Client: Here is an antibody Fv designed against a glycosyl hydrolase family 65 protein from Streptomycetaceae. How does it sit?

The target, possibly a single domain: MAGAVDLLQRCYTGLEVRGDALWLDPHLPSALGRLELDLRYRGHWGLVIAVDRRTVTVSLSEDRQEPIRIRLRGTEATIRPGETRHFHL

The starting design: VH: EVQLVESGAEVKKPGSSVKVSCMASGGTFSTGVFSWVRQAPGQGLEWMGGIDVEYGTPNYAQKFQGRVTITADASTSTVYMELSSLRSEDTAVYYCARILILRLPYRTLFFLDVWGQGTTVTVSS VL: QSALTQPASLSGSPGQSITISCSGSSSDVGLLGSVSWYQQHPGKAPKLIIYDASKRPSGVSDRLSGSKSGTTASLTISGLQAEDEADYYCSSRKVGLKFVFGGGTKLTVL

Backbone model:
């Protein structure tokens, strides 16, 4: 069951780790309202990616030591520790 | 049937350190995630920090950053919390608790489903 | 100085229903989305009674129910009994396996 849930979340968010960045290309079915992905990234919890029809929200814990880079459908951004950033799709 | 058994009560002087242990049984320790929560006499619950045993990565509440160290020893299925530079206001019962991570299709839930019995730490001159 | 606000005390008579509120900011309650409630009898460790705002673990009485609306979570205890006399804490998790607790509510059954 856990493996099936992980595959569905990856399909719906388009999440991939490529080089030094997280790539996102969300494709939520119309029946889904919202998806939240809590990630353990590079050995640390503290990265949450939430997706709805019009937005992607990325939150990074203040405990992380370094910013993360993301790429959302060609838009690049750097998310700093303690930051919550909203992106329009 | 996860059970958490904590070490015995401690009496400490101001300025010293205390290290409380929490032994887990009945589950898979090596992939476990654990928290420490304290409660001063007559006061509420205060989250201190936790650790993801698989990666050995601790996290701490800002209030305790620099004074608390949380570690784990998989060979003994034990989590430790060490609090340094003790003050009288650190007198409290210290609980360990397991963080249960429940993955659902649309989100992940985190909650403290199993608690130790608590360790009383008294800081007095 | 908790980010989650609970009344400090409440009381009720046997057989009544009582509701304990837990209010936070939209970033504390709405962002994390997962409110839990813990019951603590004197001298005992806390016990999880509600998770994900409204779900009960196995073995918890159906007299205890939870809900959430906006930035307020609520715990309702119906058919109040003497054993319900305890301290009650709501909790929310923050990003990175961090937790915050409400200040607690002392429930007295008179």
């Amino acid at each position: 069951m856990a493996g099936a849930v992980d595959l569905l979340q990856r399909c719906y968010t388009g999440l991939e780790v490529r080089g030094d960045a997280l790539w996102l290309d969300p494709h939520l079915p119309s029946a889904l309202g919202r998806l939240e992905l809590d990630l353990r990234y590079r050995g640390h919890w503290g990265l949450v990616i939430a997706v709805d029809r019009r937005t992607v929200t990325v939150s990074l814990s203040e405990d992380r030591q370094e910013p993360i880079r993301i790429r959302l459908r060609g838009t690049e951004a750097t998310i700093r520790p303690g930051e919550t950033r909203h992106f329009h799709l | 049937e996860v059970q958490l058994v904590e070490s015995g009560a401690e009496v400490k002087k101001p300025g010293s350190s205390v290290k409380v242990s929490c032994m887990a049984s009945g589950g898979t320790f090596s992939t476990g995630v654990f928290s420490w929560v304290r409660q001063a006499p007559g006061q509420g619950l205060e989250w201190m920090g936790g650790i993801d045993v698989e990666y050995g990565t601790p996290n701490y509440a800002q209030k305790f950053q620099g004074r608390v160290t949380i570690t784990a020893d998989a060979s003994t299925s034990t989590v430790y919390m060490e609090l340094s530079s003790l003050r009288s206001e650190d007198t409290a019962v210290y609980y360990c608790a397991r963080i249960l991570i429940l993955r659902l299709p649309y989100r992940t839930l985190f909650f403290l489903d199993v608690w130790g019995q608590g360790t009383t730490v008294t800081v007095s001159s | 100085q908790s980010a989650l606000t609970q009344p400090a005390s409440l009381s009720g008579s046997p057989g009544q229903s009582i509701t304990i509120s837990c209010s936070g900011s939209s970033s504390d309650v709405g962002l994390l989305g997962s409110v839990s409630w813990y019951q603590q009898h004197p001298g005992k460790a806390p016990k999880l009674i509600i998770y994900d705002a409204s779900k009960r673990p196995s073995g918890v009485s159906d007299r205890l129910s939870g809900s959430k609306s906006g930035t307020t979570a609520s715990l309702t205890i119906s058919g109040l009994q003497a054993e319900d006399e305890a301290d009650y804490y709501c909790s929310s998790r923050k990003v990175g396996l961090k937790f915050v607790f409400g200040g607690g509510t002392k429930l007295t059954v008179l």

Consultant: All structures and binding effects here are predicted, and none are measured. Numbering runs sequentially along each chain.

In CDR-H2, VH D52 and E54 form salt bridges with target R40. VH I101 and F110 and VL L97 rest against target W45. CDR-H3 also uses its backbone to hydrogen-bond with target Q9 and E36. In CDR-L3, VL R93 pairs with target D38, and VL K98 with target E62 and D63.

Client: Does the VH Y106N candidate hold onto the target as well as the starting design?

Consultant: Yes, about as well, in the prediction. This CDR-H3 residue makes a backbone-to-backbone hydrogen bond with target E36, which asparagine preserves, so the tyrosine ring seems to add little. The starting design remains our baseline.

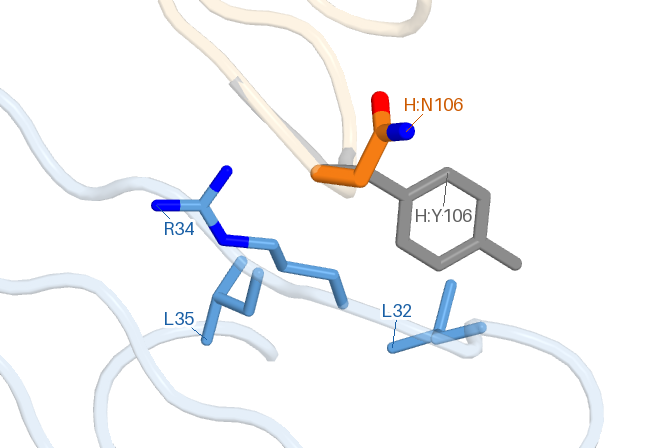
VH Y106N near target L32, R34 and L35, with the old side chain gray, the new one orange and target residues blue. These views use one predicted model apiece and draw its polar contacts as dashes; only those that persist from model to model count as bonds in the text.

Client: Does VH F110L do anything to binding?

Consultant: Yes, it is predicted to weaken it. The phenylalanine in CDR-H3 lies against target D38 and W45. With leucine, no reliable pose emerges, so I can only infer that the broad, flat ring matters. F110 stays.

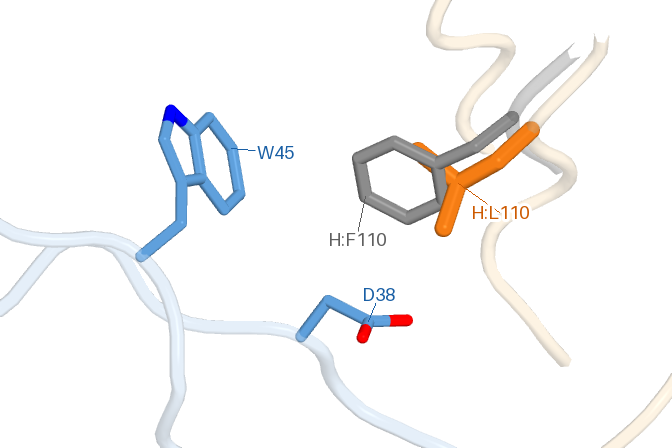
VH F110L with target D38 and W45.

Client: With VH F110Y, would the complex be more or less stable?

Consultant: Less stable, as modelled, and the pose is again uncertain. Tyrosine retains the ring but adds a hydroxyl, which may lack room or a partner beside target D38 and W45. We keep phenylalanine.

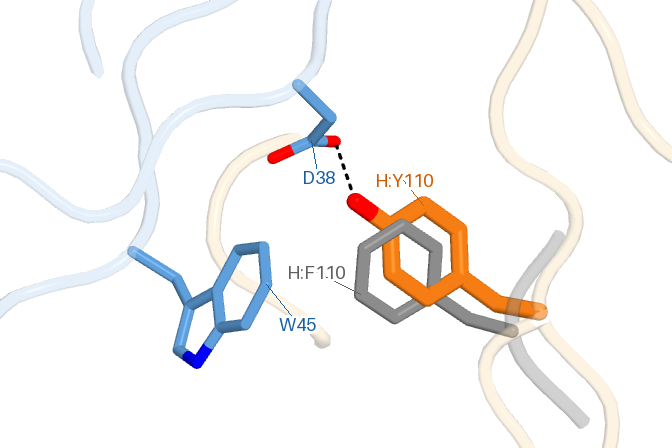
VH F110Y with target D38 and W45.

Client: Does the VL L32W candidate hold on as well as the baseline?

Consultant: Just about as well, by prediction. This CDR-L1 leucine only grazes target E36, whereas tryptophan lies against target R34, E36 and A50. The extra contact brings no clear benefit, so leucine stays.

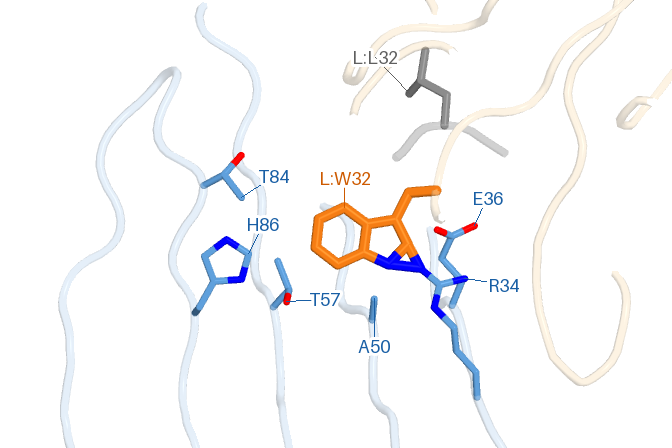
VL L32W with target residues including R34, E36 and A50.

Client: Does VL R93N affect binding?

Consultant: Yes, predicted binding is far weaker. Arginine forms a salt bridge with target D38, while asparagine is uncharged and probably too short to reach. The candidate has no dependable pose, and the baseline stands.

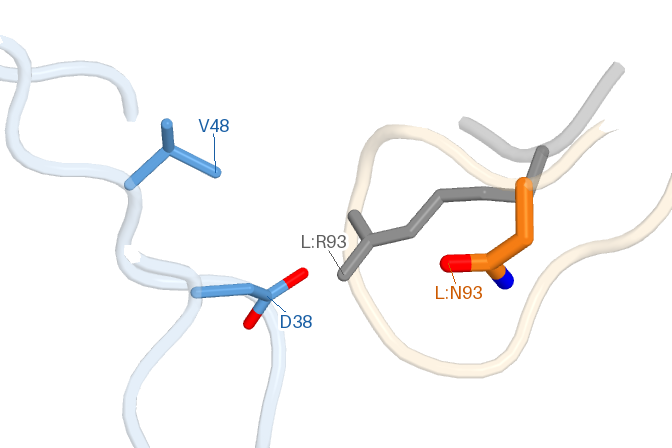
VL R93N with target D38 and V48.

Client: Would VL G96L make the complex more or less stable?

Consultant: Much less stable, in the prediction. This CDR-L3 glycine lightly brushes target W45, G46 and S61. Leucine may crowd them or strain a loop shape that glycine allows, but the pose is too uncertain to say. Glycine is retained.

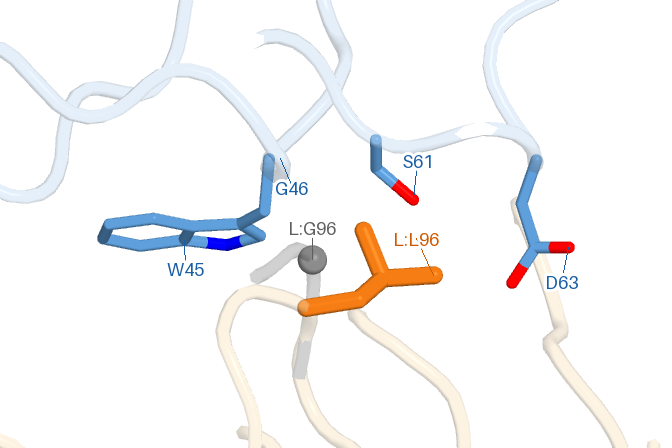
VL G96L with target W45, G46, S61 and D63.

Client: Does the VL R93Y candidate hold on as well?

Consultant: Yes, and it is expected to hold better. The salt bridge gives way to a tyrosine that both hydrogen-bonds to target D38 and rests against it. The VL G96 backbone also gains a hydrogen bond to D38.

Some contacts drop out: VH D52 no longer nestles against target W45, VH T108 eases off D38, and VH P105 loses its backbone hydrogen bond to target Q9. The new arrangement around D38 apparently outweighs them. R93Y enters the baseline.

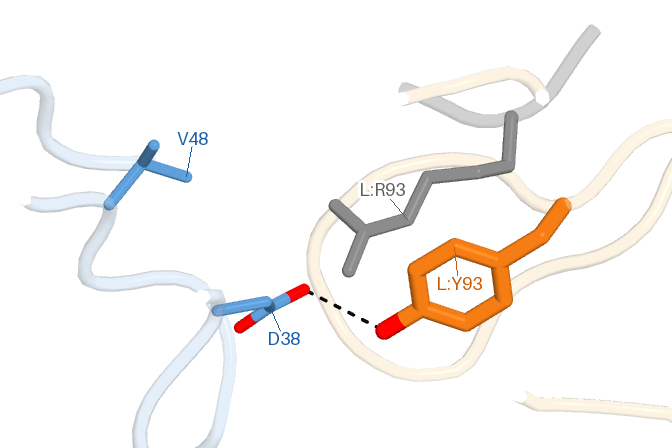
VL R93Y with target D38 and V48.

Client: Does VH T108H change binding?

Consultant: Yes, it strengthens predicted binding. In this baseline, the CDR-H3 threonine only skims target Q9, E36 and L37. Histidine hydrogen-bonds to Q9 and the D38 backbone and leans on L37. Its longer, polar side chain seems to bridge the target's helix and strand. We carry it forward.

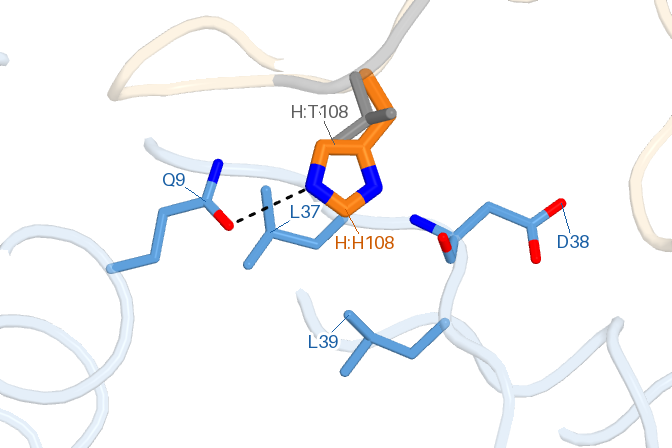
VH T108H with target Q9, L37, D38 and L39.

Client: With VH Y106V, is the complex more or less stable?

Consultant: More stable, as computed. Valine keeps the backbone bond to target E36 and adds contact with target L32 and L35. The binder's own VL L32 also settles against E36. A compact hydrophobic side chain plausibly suits those target leucines better than tyrosine or asparagine does. Y106V joins the baseline.

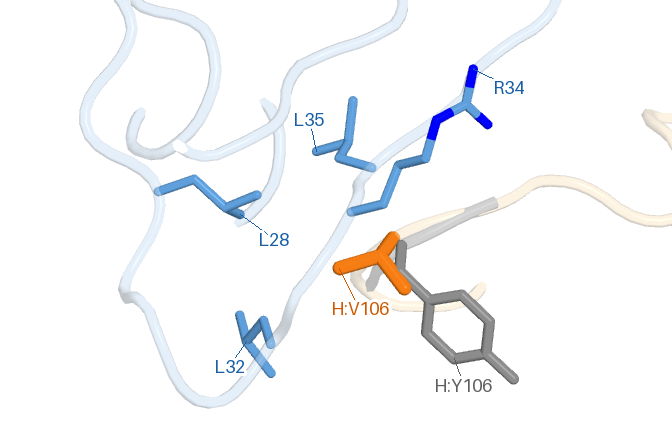
VH Y106V with target L28, L32, R34 and L35.

Client: Does the VH V106F candidate hold on as well as that?

Consultant: No, it is predicted to hold less well. Phenylalanine keeps valine's contacts and also reaches target Y12 and L28, while VH D52 regains its packing on target W45. These contacts don't explain the decline, though the ring's bulk may carry a cost. Valine stays.

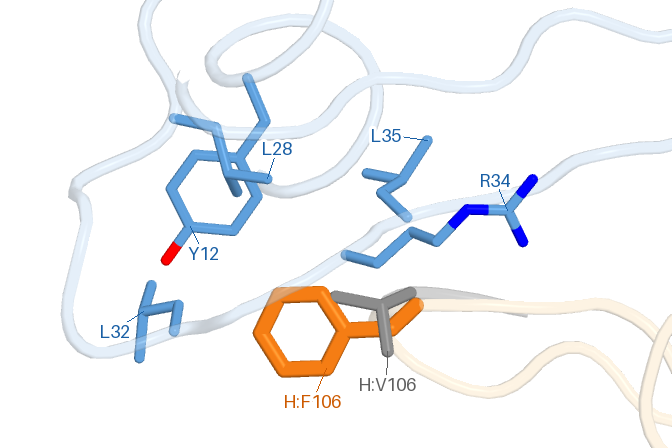
VH V106F with target Y12, L28, L32, R34 and L35.

Client: Does VL L32Y do anything to binding?

Consultant: Not really, the predicted effect is neutral. Leucine now touches target E36 and V48, and tyrosine lies against target R34 instead. The exchange looks even, so the baseline is unchanged.

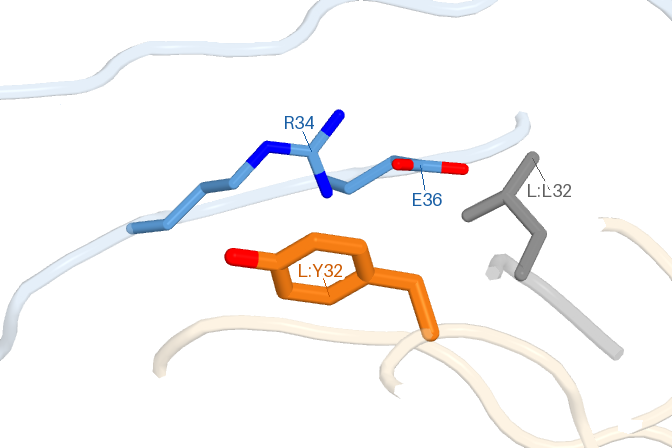
VL L32Y with target R34 and E36, the old binder overlaid on the new pose.

Client: Would VL Y93F leave the complex more or less stable?

Consultant: Far less stable, in the prediction, with no trustworthy pose. The substitution removes only the hydroxyl, the group that can hydrogen-bond to target D38. Taken with arginine and asparagine, this suggests the position needs both reach and a hydrogen-bond donor. Tyrosine stays.

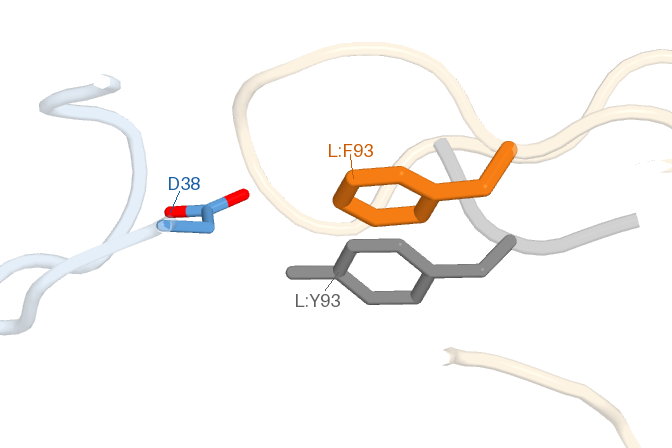
VL Y93F with target D38.

Client: Does the VH D52V candidate hold on as well as the baseline?

Consultant: No, its predicted hold is far poorer. Aspartate forms a salt bridge with target R40 and a hydrogen bond with target W45, and a valine side chain can supply neither. That is the likely cause, although the candidate's pose is unresolved. We keep D52.

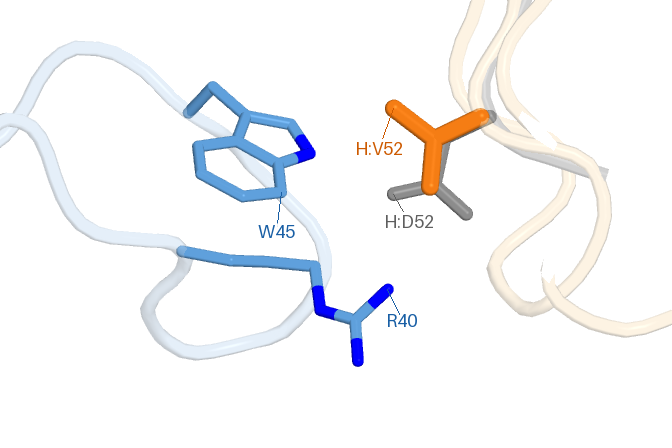
VH D52V with target R40 and W45, the variant overlaid on the earlier design's pose.

Client: Does VL L32N affect binding?

Consultant: Hardly, as modelled. Asparagine gives up leucine's packing on target E36 and V48 and only brushes R34 and E36, suggesting that this packing contributes little. The baseline stands.

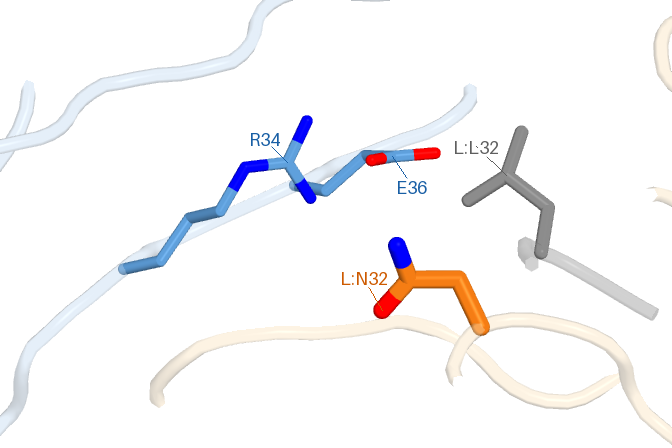
VL L32N with target R34 and E36, the old binder overlaid on the new pose.

Client: With VL L32W in the present baseline, is the complex more or less stable?

Consultant: About equally stable, by prediction. Tryptophan trades target E36 and V48 for R34, and VH D52 again nestles against target W45. As in the starting design, the larger ring offers no clear advantage, so leucine remains.

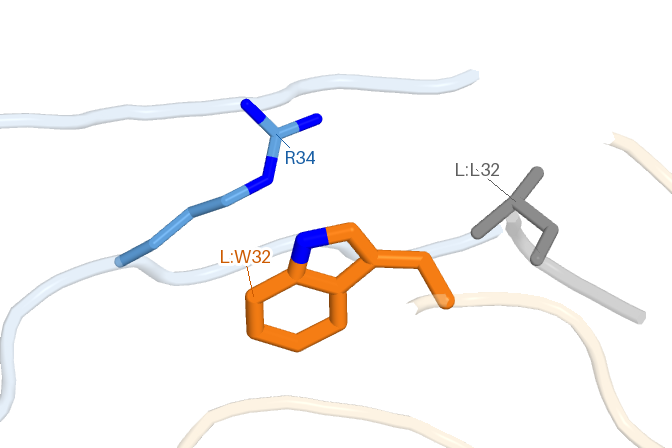
VL L32W with target R34, the old binder overlaid on the new pose.

Client: Does the VL L32H candidate hold on as well?

Consultant: Yes, it is expected to hold about equally well. Histidine leaves target E36 and V48 to rest on R34 and hydrogen-bond with it. The new bond may merely replace one with water. We stay with leucine.

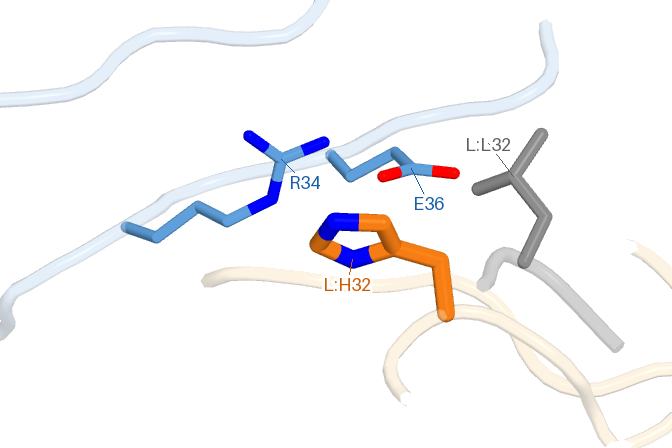
VL L32H with target R34 and E36, the old binder overlaid on the new pose.

Client: Does VH F110L do anything to binding in the present baseline?

Consultant: Yes, it greatly weakens predicted binding. Phenylalanine lies against target D38 and W45, whereas leucine makes no consistent contact with the target. The substitutions adopted elsewhere apparently cannot compensate for the missing ring. F110 is kept.

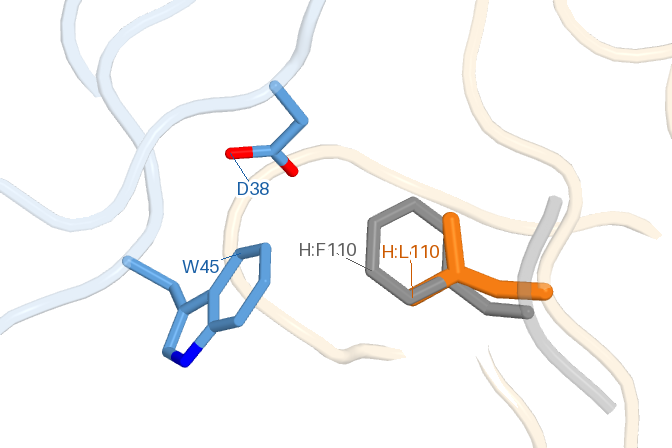
VH F110L in the updated baseline, with target D38 and W45.

Client: Which design comes out best overall?

Consultant: The one carrying VL R93Y, VH T108H and VH Y106V. Its predicted binding is far better than the starting design's, and its interface is modelled with confidence.

Its sequence: VH: EVQLVESGAEVKKPGSSVKVSCMASGGTFSTGVFSWVRQAPGQGLEWMGGIDVEYGTPNYAQKFQGRVTITADASTSTVYMELSSLRSEDTAVYYCARILILRLPVRHLFFLDVWGQGTTVTVSS VL: QSALTQPASLSGSPGQSITISCSGSSSDVGLLGSVSWYQQHPGKAPKLIIYDASKRPSGVSDRLSGSKSGTTASLTISGLQAEDEADYYCSSYKVGLKFVFGGGTKLTVL

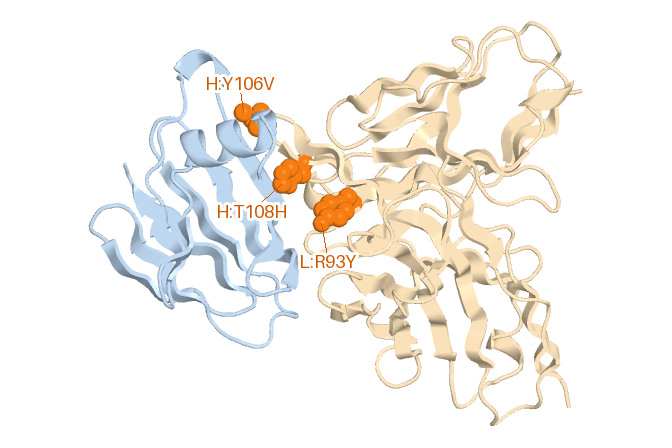
The whole final complex, with the target pale blue, the binder pale orange and side chains that differ from the start as orange spheres.

Client: So what does this target want from a binder?

Consultant: The predictions put target D38, R40 and W45 at the heart of the interface. They favor a long hydrogen-bond donor at VL 93 facing D38, with tyrosine ahead of arginine. They also favor phenylalanine at VH 110 against D38 and W45, aspartate at VH 52 for R40 and W45, and glycine at VL 96, whose backbone bonds to D38.

Along CDR-H3, they favor histidine at VH 108, linking target Q9 to the D38 backbone, and a compact hydrophobe such as valine at VH 106, against target L32 and L35. VL 32 tolerates every substitution tried, with no clear gain.

The predictions argue against asparagine or phenylalanine at VL 93, leucine or tyrosine at VH 110, valine at VH 52, leucine at VL 96, and enlarging valine to phenylalanine at VH 106. Touching more of the target does not by itself improve predicted binding.